The starting design was a 119-residue nanobody directed at a Tat pathway signal protein from Brevundimonas. All structures and outcomes described here were computed, not measured.

Target sequence: MTGGSGGGGGGARQTYIQIGTSTANFSRAGGRRGVLTVETGLDVADTDLHARALQSAPRLRAAYNTVITRVAAGLRGDSPPDVERLARELQAATDQALGRAGARFLLGTVMAF

Starting nanobody: QVQLVESGGGLVQAGGSLRLSCAASGSIDRIYAMGWYRQAPGKQRELVATINSGGITKYADSVKGRFTISRDNAKNTVYLQMNSLKPEDTAVYYCRHLIRQRGGWALYWGQGTQVTVSS

Modelled complex:
Amino acid sequence: MTGGSGGGGGGARQTYIQIGTSTANFSRAGGRRGVLTVETGLDVADTDLHARALQSAPRLRAAYNTVITRVAAGLRGDSPPDVERLARELQAATDQALGRAGARFLLGTVMAF
Amino acid sequence: QVQLVESGGGLVQAGGSLRLSCAASGSIDRIYAMGWYRQAPGKQRELVATINSGGITKYADSVKGRFTISRDNAKNTVYLQMNSLKPEDTAVYYCRHLIRQRGGWALYWGQGTQVTVSS
């Protein structure tokens, strides 16, 4: 992922996994539709967990979509959400989907327009 | 759109100092928050320092007392002054900003600048 667009793991084993972009609609002021877009990825140093994360990518995307849909439902007007809370919730969804800690969730570009 | 460009990295001896800059360019109404993160080879990306719109700063324990985050609103630029550098500070440093733009907001990352501290 582009947690800073940079892929980790240069000359060594690639530890970065791009999970993908999740989107959700929200209501803007005046009833207009906005779209929350979140780029998601992982950095996983442990080799066994890295393999599990790759195999679990569809499940991870689904879990992230659930979190991001709920966050979008709580957005008001043009104010951004608490980005650190969003990152923490996505980290928690990662750990739950993988059944253990150790995969670092990387919050990439986030947009709400 | 908005681009964030880091600069000021380089090679420095242990005990030395560097000052990183992150300039934001593009259509910017306001910058809500700014921060610096770093990632060493084989390690996970970690928070280094943040500064919000009210001037409140936060630092990782490993850099407290040695690093200082500051901002120059006229230049849309955030700085990280790094003193008493250690080999453990070797990493790619990234800036991240939460930016208000016409029509909404976005969180952007820079592309990174390498800092190498030799013993």

Residues are numbered sequentially along each chain, not by an antibody scheme, and belong to the nanobody unless marked as the target's. CDR3 supplied most of the interface. Trp105 and Leu107 made backbone hydrogen bonds with target Ala112 and Val110, while Trp105, Leu98 and CDR1 Tyr32 gathered around target Pro80. Arg96 and Arg100 formed salt bridges with target Glu84 and Asp78, respectively. In the framework, Gln39 hydrogen-bonded to target Asp43 and Gln44 touched target Arg104. This design served as the first lead.

In step 1, L98Q/R102P weakened predicted engagement with the target. Leu98 had rested on target Pro80, whereas the polar glutamine only grazed Pro80 and Val83. Position 102 brushed target Phe113 either way. Lost hydrophobic packing was a plausible cause, although proline may also have constrained the loop.

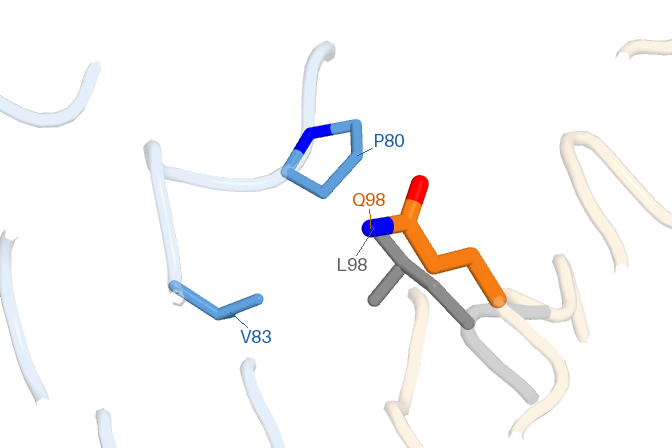
L98Q beside target Pro80 and Val83, with the old side chain gray, the new one orange and target residues blue. The close-ups each come from a single predicted structure, whose polar contacts are dashed; the text goes by what most predictions agree on, which may be fewer bonds.

In step 2, D29S/L107Y neither helped nor hurt predicted binding and was not retained. Position 29 made no stable contact. Tyr107 preserved the backbone bond to target Val110, reached target Val83 and hydrogen-bonded to the backbone of target Pro81. The pose shifted, however, and Tyr32, Gln39 and Ala106 lost contacts, perhaps offsetting those gains.

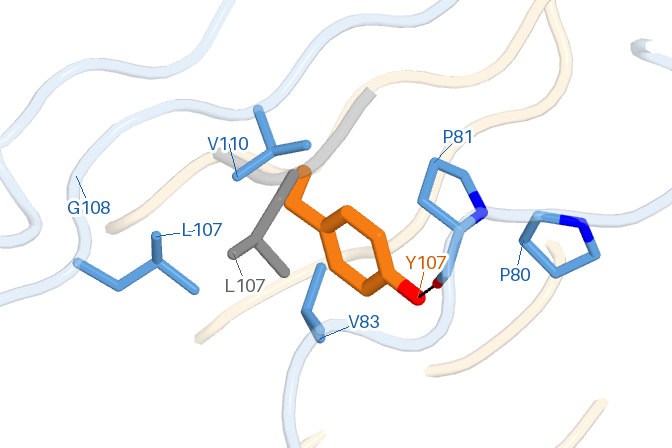
L107Y among target Pro81, Val83 and Val110.

According to the model, I99L in step 3 probably enhanced recognition, and it became the current lead. Neither side chain held a contact with the target. Arg102 settled against target Phe113 while Tyr108 left target Met111, suggesting an indirect effect on CDR3 shape.

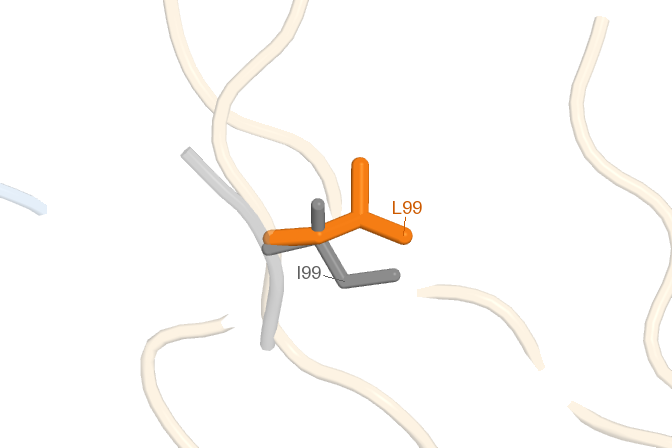
I99L, with no target residue close enough to draw.

Relative to the current lead, R96K/R102L in step 4 greatly reduced predicted binding. Leu102 still lay against target Phe113, but Lys96 did not maintain the salt bridge to target Glu84. Positive charge alone thus appeared insufficient, possibly because lysine lacks arginine's reach and paired hydrogen-bond donors, though neither change was isolated.

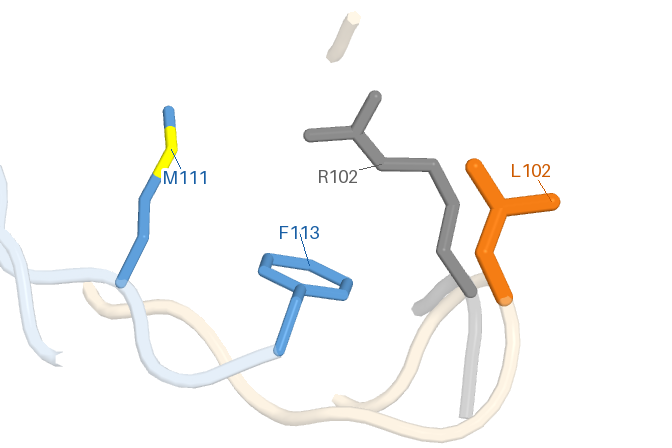
R102L beside target Met111 and Phe113.

With G104T/L107S introduced in step 5, predicted affinity fell sharply. No reliable pose emerged. Gly104 had skirted target Arg28, Ala112 and Phe113, and Leu107 had covered target Leu107 and Val110. Threonine may have strained the loop, or serine may have left that hydrophobic patch uncovered.

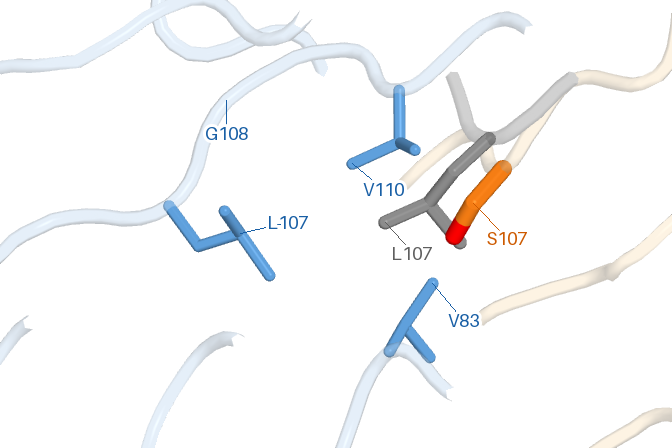
L107S near target Val83, Leu107 and Val110.

In step 6, L98R was predicted to bind far worse. Arginine kept contact with target Val83 and gained a salt bridge to target Glu84, but gave up target Pro80. Leu107 also lost its packing on target Val110. As with glutamine, the result suggested that this site favored a hydrophobic side chain, and an added ion pair did not compensate.

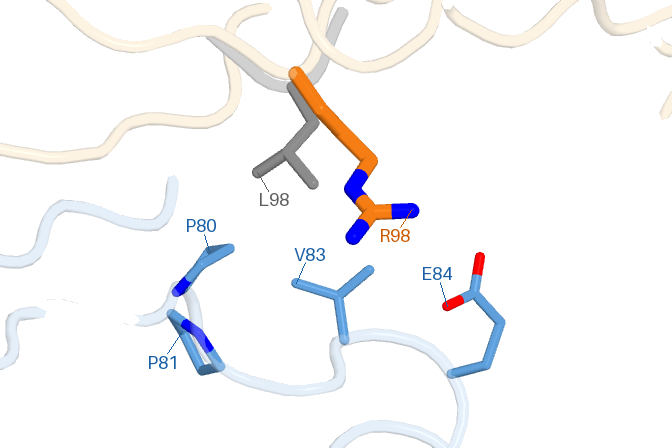
L98R near target Pro80, Val83 and Glu84.

Predicted engagement dropped steeply with G104S/W105Y in step 7. The model could not place this variant with confidence. Trp105 had spanned target Leu36, Pro80, Pro81, Val110 and Ala112, a surface that tyrosine's smaller ring might not cover. The loss of Gly104 could equally have contributed.

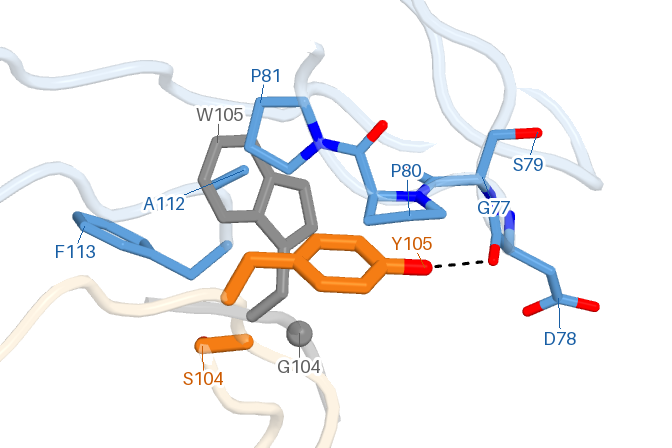
W105Y and G104S near target Pro80, Pro81, Ala112 and Phe113.

In step 8, I31V/A33E helped predicted binding and became the current lead. Neither CDR1 position contacted the target steadily, before or after. In CDR3, Arg100 and Trp105 gained hydrogen bonds to the backbone of target Gly77, and Trp105 another to that of target Ser79. Trp105 released target Leu36 and Val110, and Arg102 left target Phe113. One or both changes may have repositioned CDR3 toward the target's Gly77 loop.

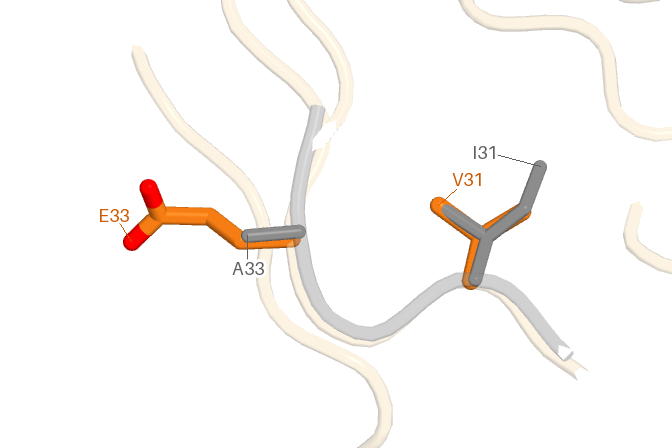
A33E and I31V, with no target residue within drawing range.

I56S, in step 9, probably left recognition intact in the model and was not carried forward. This CDR2 position lay off the interface with either side chain, consistent with its tolerance of a small polar residue.

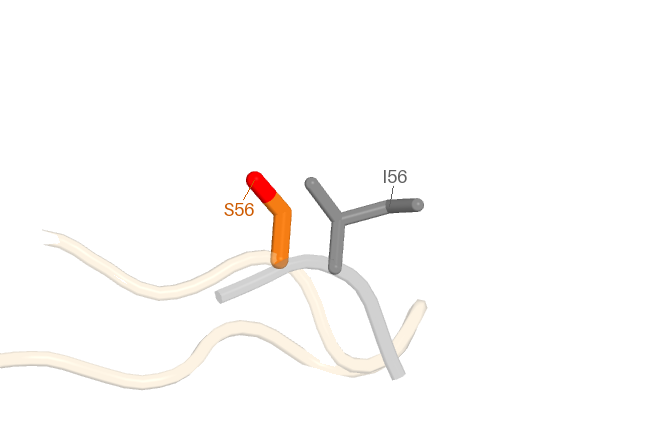
I56S, with no target residue near enough to show.

In step 10, R100G/L107R reduced predicted binding severely. No dependable pose remained. Glycine removed the side chain at position 100, which had bonded to the backbone of target Gly77. Arginine brought charge to where Leu107 had met target Val83, Leu107 and Val110. Either could have disrupted the complex.

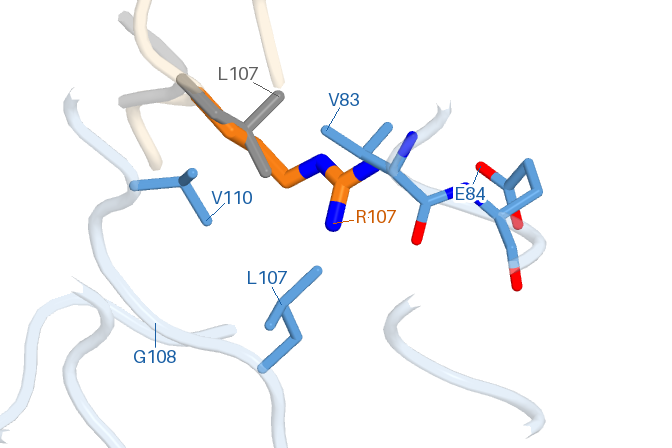
L107R near target Val83, Leu107 and Val110, with the variant laid onto the earlier design's pose.

With G54D introduced in step 11, predicted affinity held steady, and the current lead was kept. Neither glycine nor aspartate engaged the target, so the added CDR2 charge apparently mattered little.

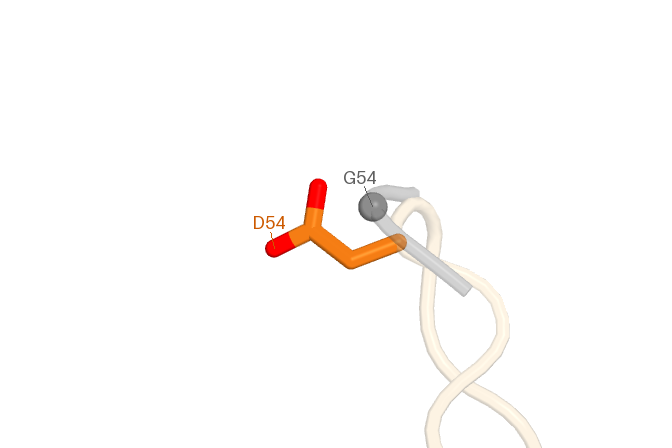
G54D, with no target residue close enough to draw.

The R96N/G103V variant of step 12 was expected to bind less well. Val103 made a backbone hydrogen bond to target Arg28, which glycine had only approached in the current lead, but the short, neutral Asn96 lost target Glu84. Framework Tyr37 moved against target Val83 and Glu84, while Gln39 and Gln44 lost their original partners. The missing salt bridge was again a likely contributor.

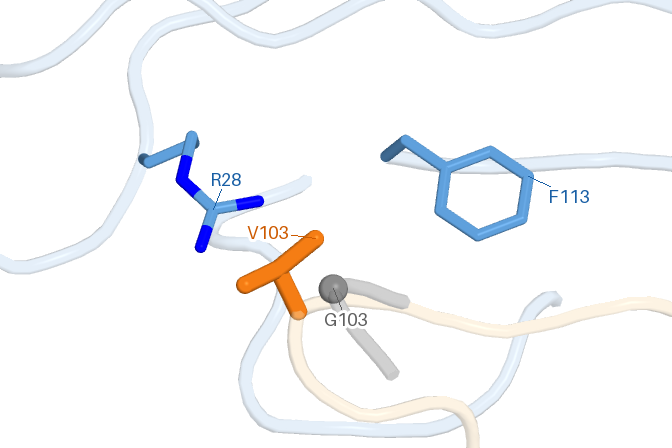
G103V beside target Arg28 and Phe113.

In step 13, R96L/Y108F greatly weakened predicted engagement. Phe108 lay on target Thr109 and Met111 just as tyrosine had, whereas Leu96 could not pair with target Glu84. The pose shifted, and Tyr32, Gln39 and Gln44 lost contacts. Three replacements of Arg96, each alongside another change, had now coincided with poorer predictions, implicating its salt bridge as an anchor.

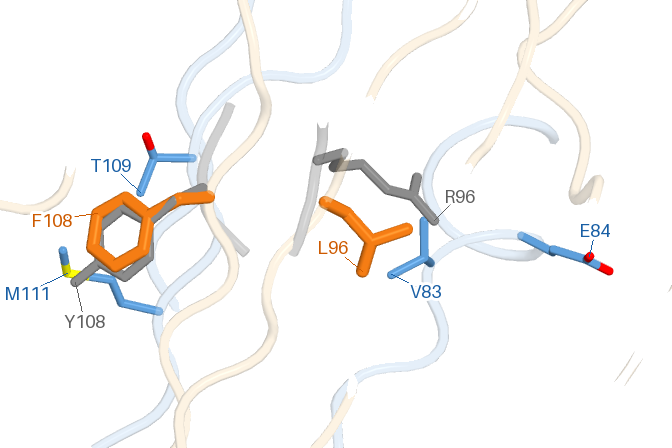
Y108F and R96L with target Val83, Glu84, Thr109 and Met111.

G103H/L107K, in step 14, badly hurt predicted binding. The complex had no well-defined pose. Histidine added bulk near target Arg28 and Phe113, and lysine put charge on the hydrophobic patch around target Val110. Serine, arginine and lysine at position 107 had all accompanied loss of the pose, while tyrosine had not. This suggested a need for a large, uncharged residue, although none was tried alone.

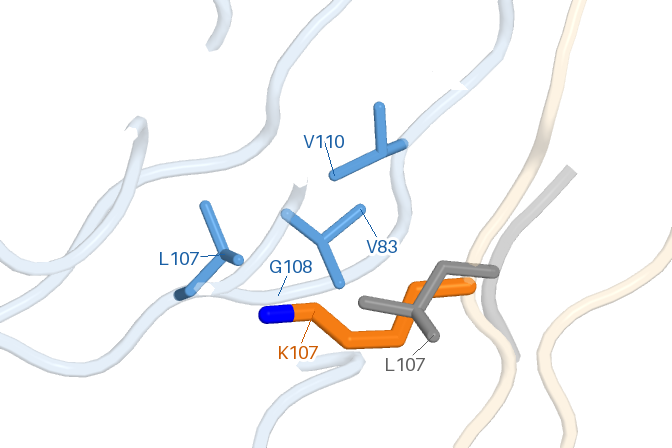
L107K near target Val83, Leu107 and Val110, with the variant laid onto the earlier design's pose.

According to the model, D29S alone in step 15 strongly impaired recognition. Position 29 had no lasting target contact in either form, yet Arg96 lost target Glu84, Gln39 lost target Asp43, and Leu107 lost target Leu107. The contacts did not reveal how the effect was transmitted. The same change had been tolerated alongside L107Y in the starting design, so its cost appeared to depend on context.

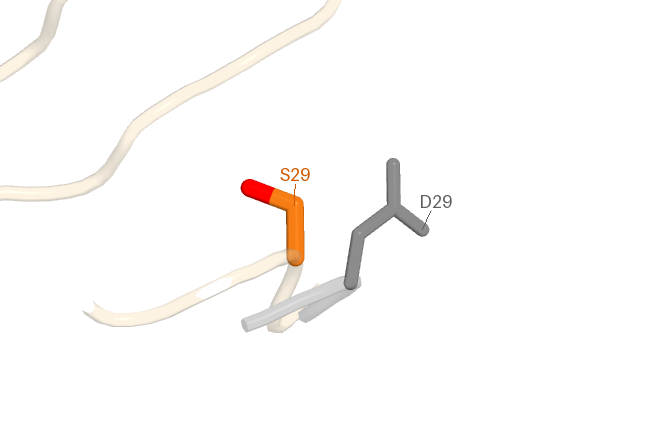
D29S, with the old binder laid onto the new pose and no target residue close enough to draw.

In step 16, G104V reduced predicted binding. Valine packed against target Met111 and Phe113, where glycine had only skimmed target Ala112 and Phe113, but Gln101 lost Phe113 and Tyr108 lost Met111. The new side chain seemed to displace its neighbors. Together with the threonine and serine variants, this pointed to a preference for glycine's small size or backbone freedom.

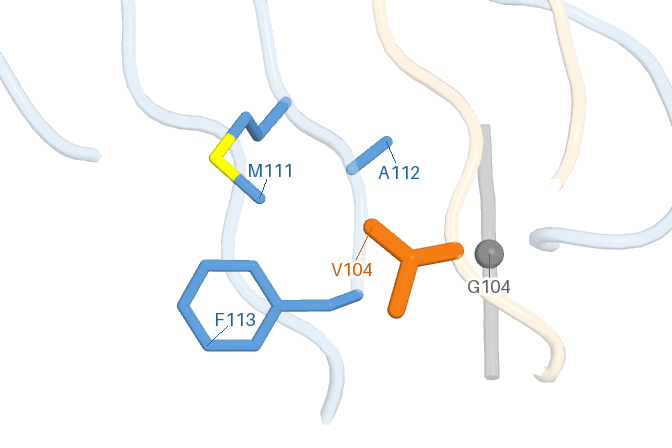
G104V against target Met111, Ala112 and Phe113.

With V31I/R100P introduced in step 17, predicted affinity fell steeply. No credible pose was found. Ile31 restored a starting residue that had been compatible with a bound pose, making Pro100 the likelier cause. Proline could not donate arginine's hydrogen bond to target Gly77 and may also have distorted CDR3.

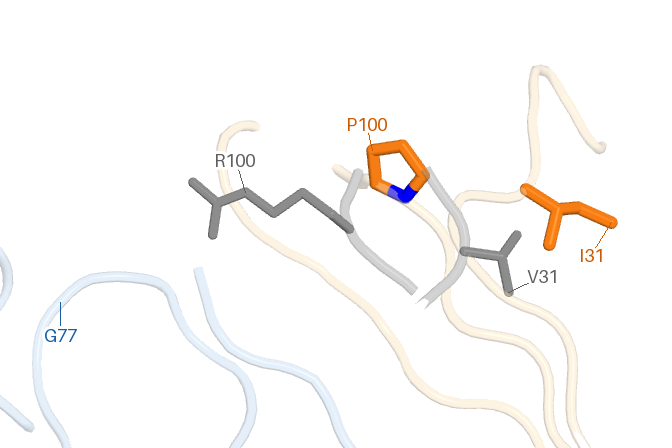
R100P and V31I, with target Gly77.

In step 18, R30F/I56S was predicted to bind better and became the current lead. Neither position touched the target steadily, although Ala106 gained packing on target Phe113. Because I56S alone had been neutral on the same lead, the benefit probably came from R30F or from the combination. The contacts did not establish a mechanism.

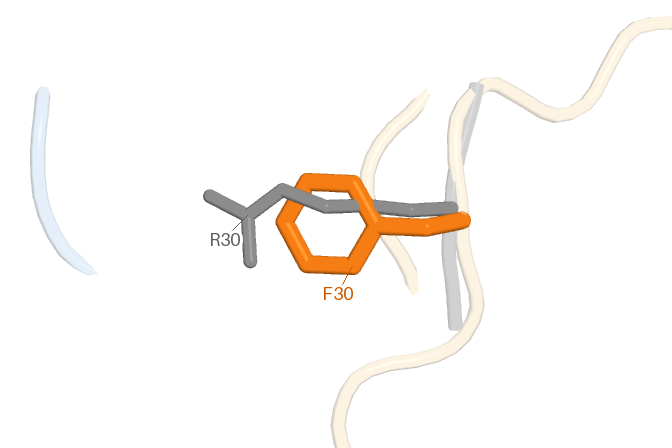
R30F, with no target residue near enough to show.

This design was the best overall, with a confidently modelled interface and far better predicted binding than the start. It carried R30F/I31V/A33E/I56S/I99L.

Final nanobody: QVQLVESGGGLVQAGGSLRLSCAASGSIDFVYEMGWYRQAPGKQRELVATINSGGSTKYADSVKGRFTISRDNAKNTVYLQMNSLKPEDTAVYYCRHLLRQRGGWALYWGQGTQVTVSS

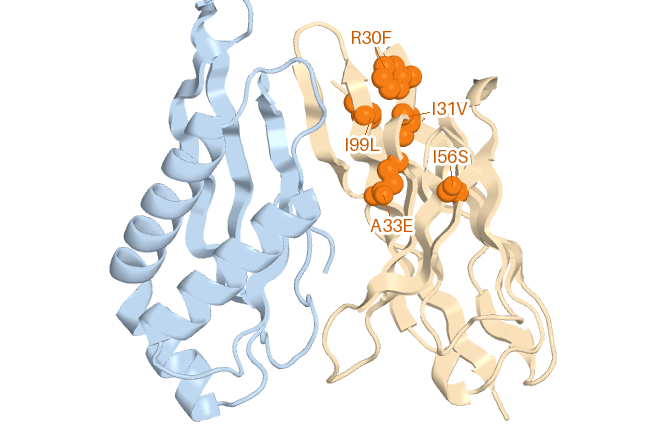
The whole final complex, with the target pale blue, the nanobody pale orange and side chains that differ from the start as orange spheres.

Overall, the predictions favored a CDR3 that paired its backbone with target Val110 and Ala112 and covered the adjacent nonpolar surface. That meant tryptophan at 105 against target Pro80 and Pro81, leucine at 98 on target Pro80 and Val83, and a large, uncharged residue at 107 on target Val83 and Val110. An aromatic ring at 108 covered target Thr109 and Met111. Arginine was favored at 96 for target Glu84 and at 100 for the backbone of target Gly77, as was glycine at 104. Several of these preferences rested on paired changes.

The predictions argued against polar or charged residues at 98, small polar or charged residues at 107, side chains at 104 and, in the later lead, replacing Asp29 with serine. New direct contacts did not guarantee improvement, and every gain came from positions without steady target contact, mainly in CDR1 and at 99. The favored approach was therefore to preserve the contacting residues and vary those around them. Two like-charge pairs remained as possible liabilities: Glu33 near target Glu84, and Arg100 near target Arg28.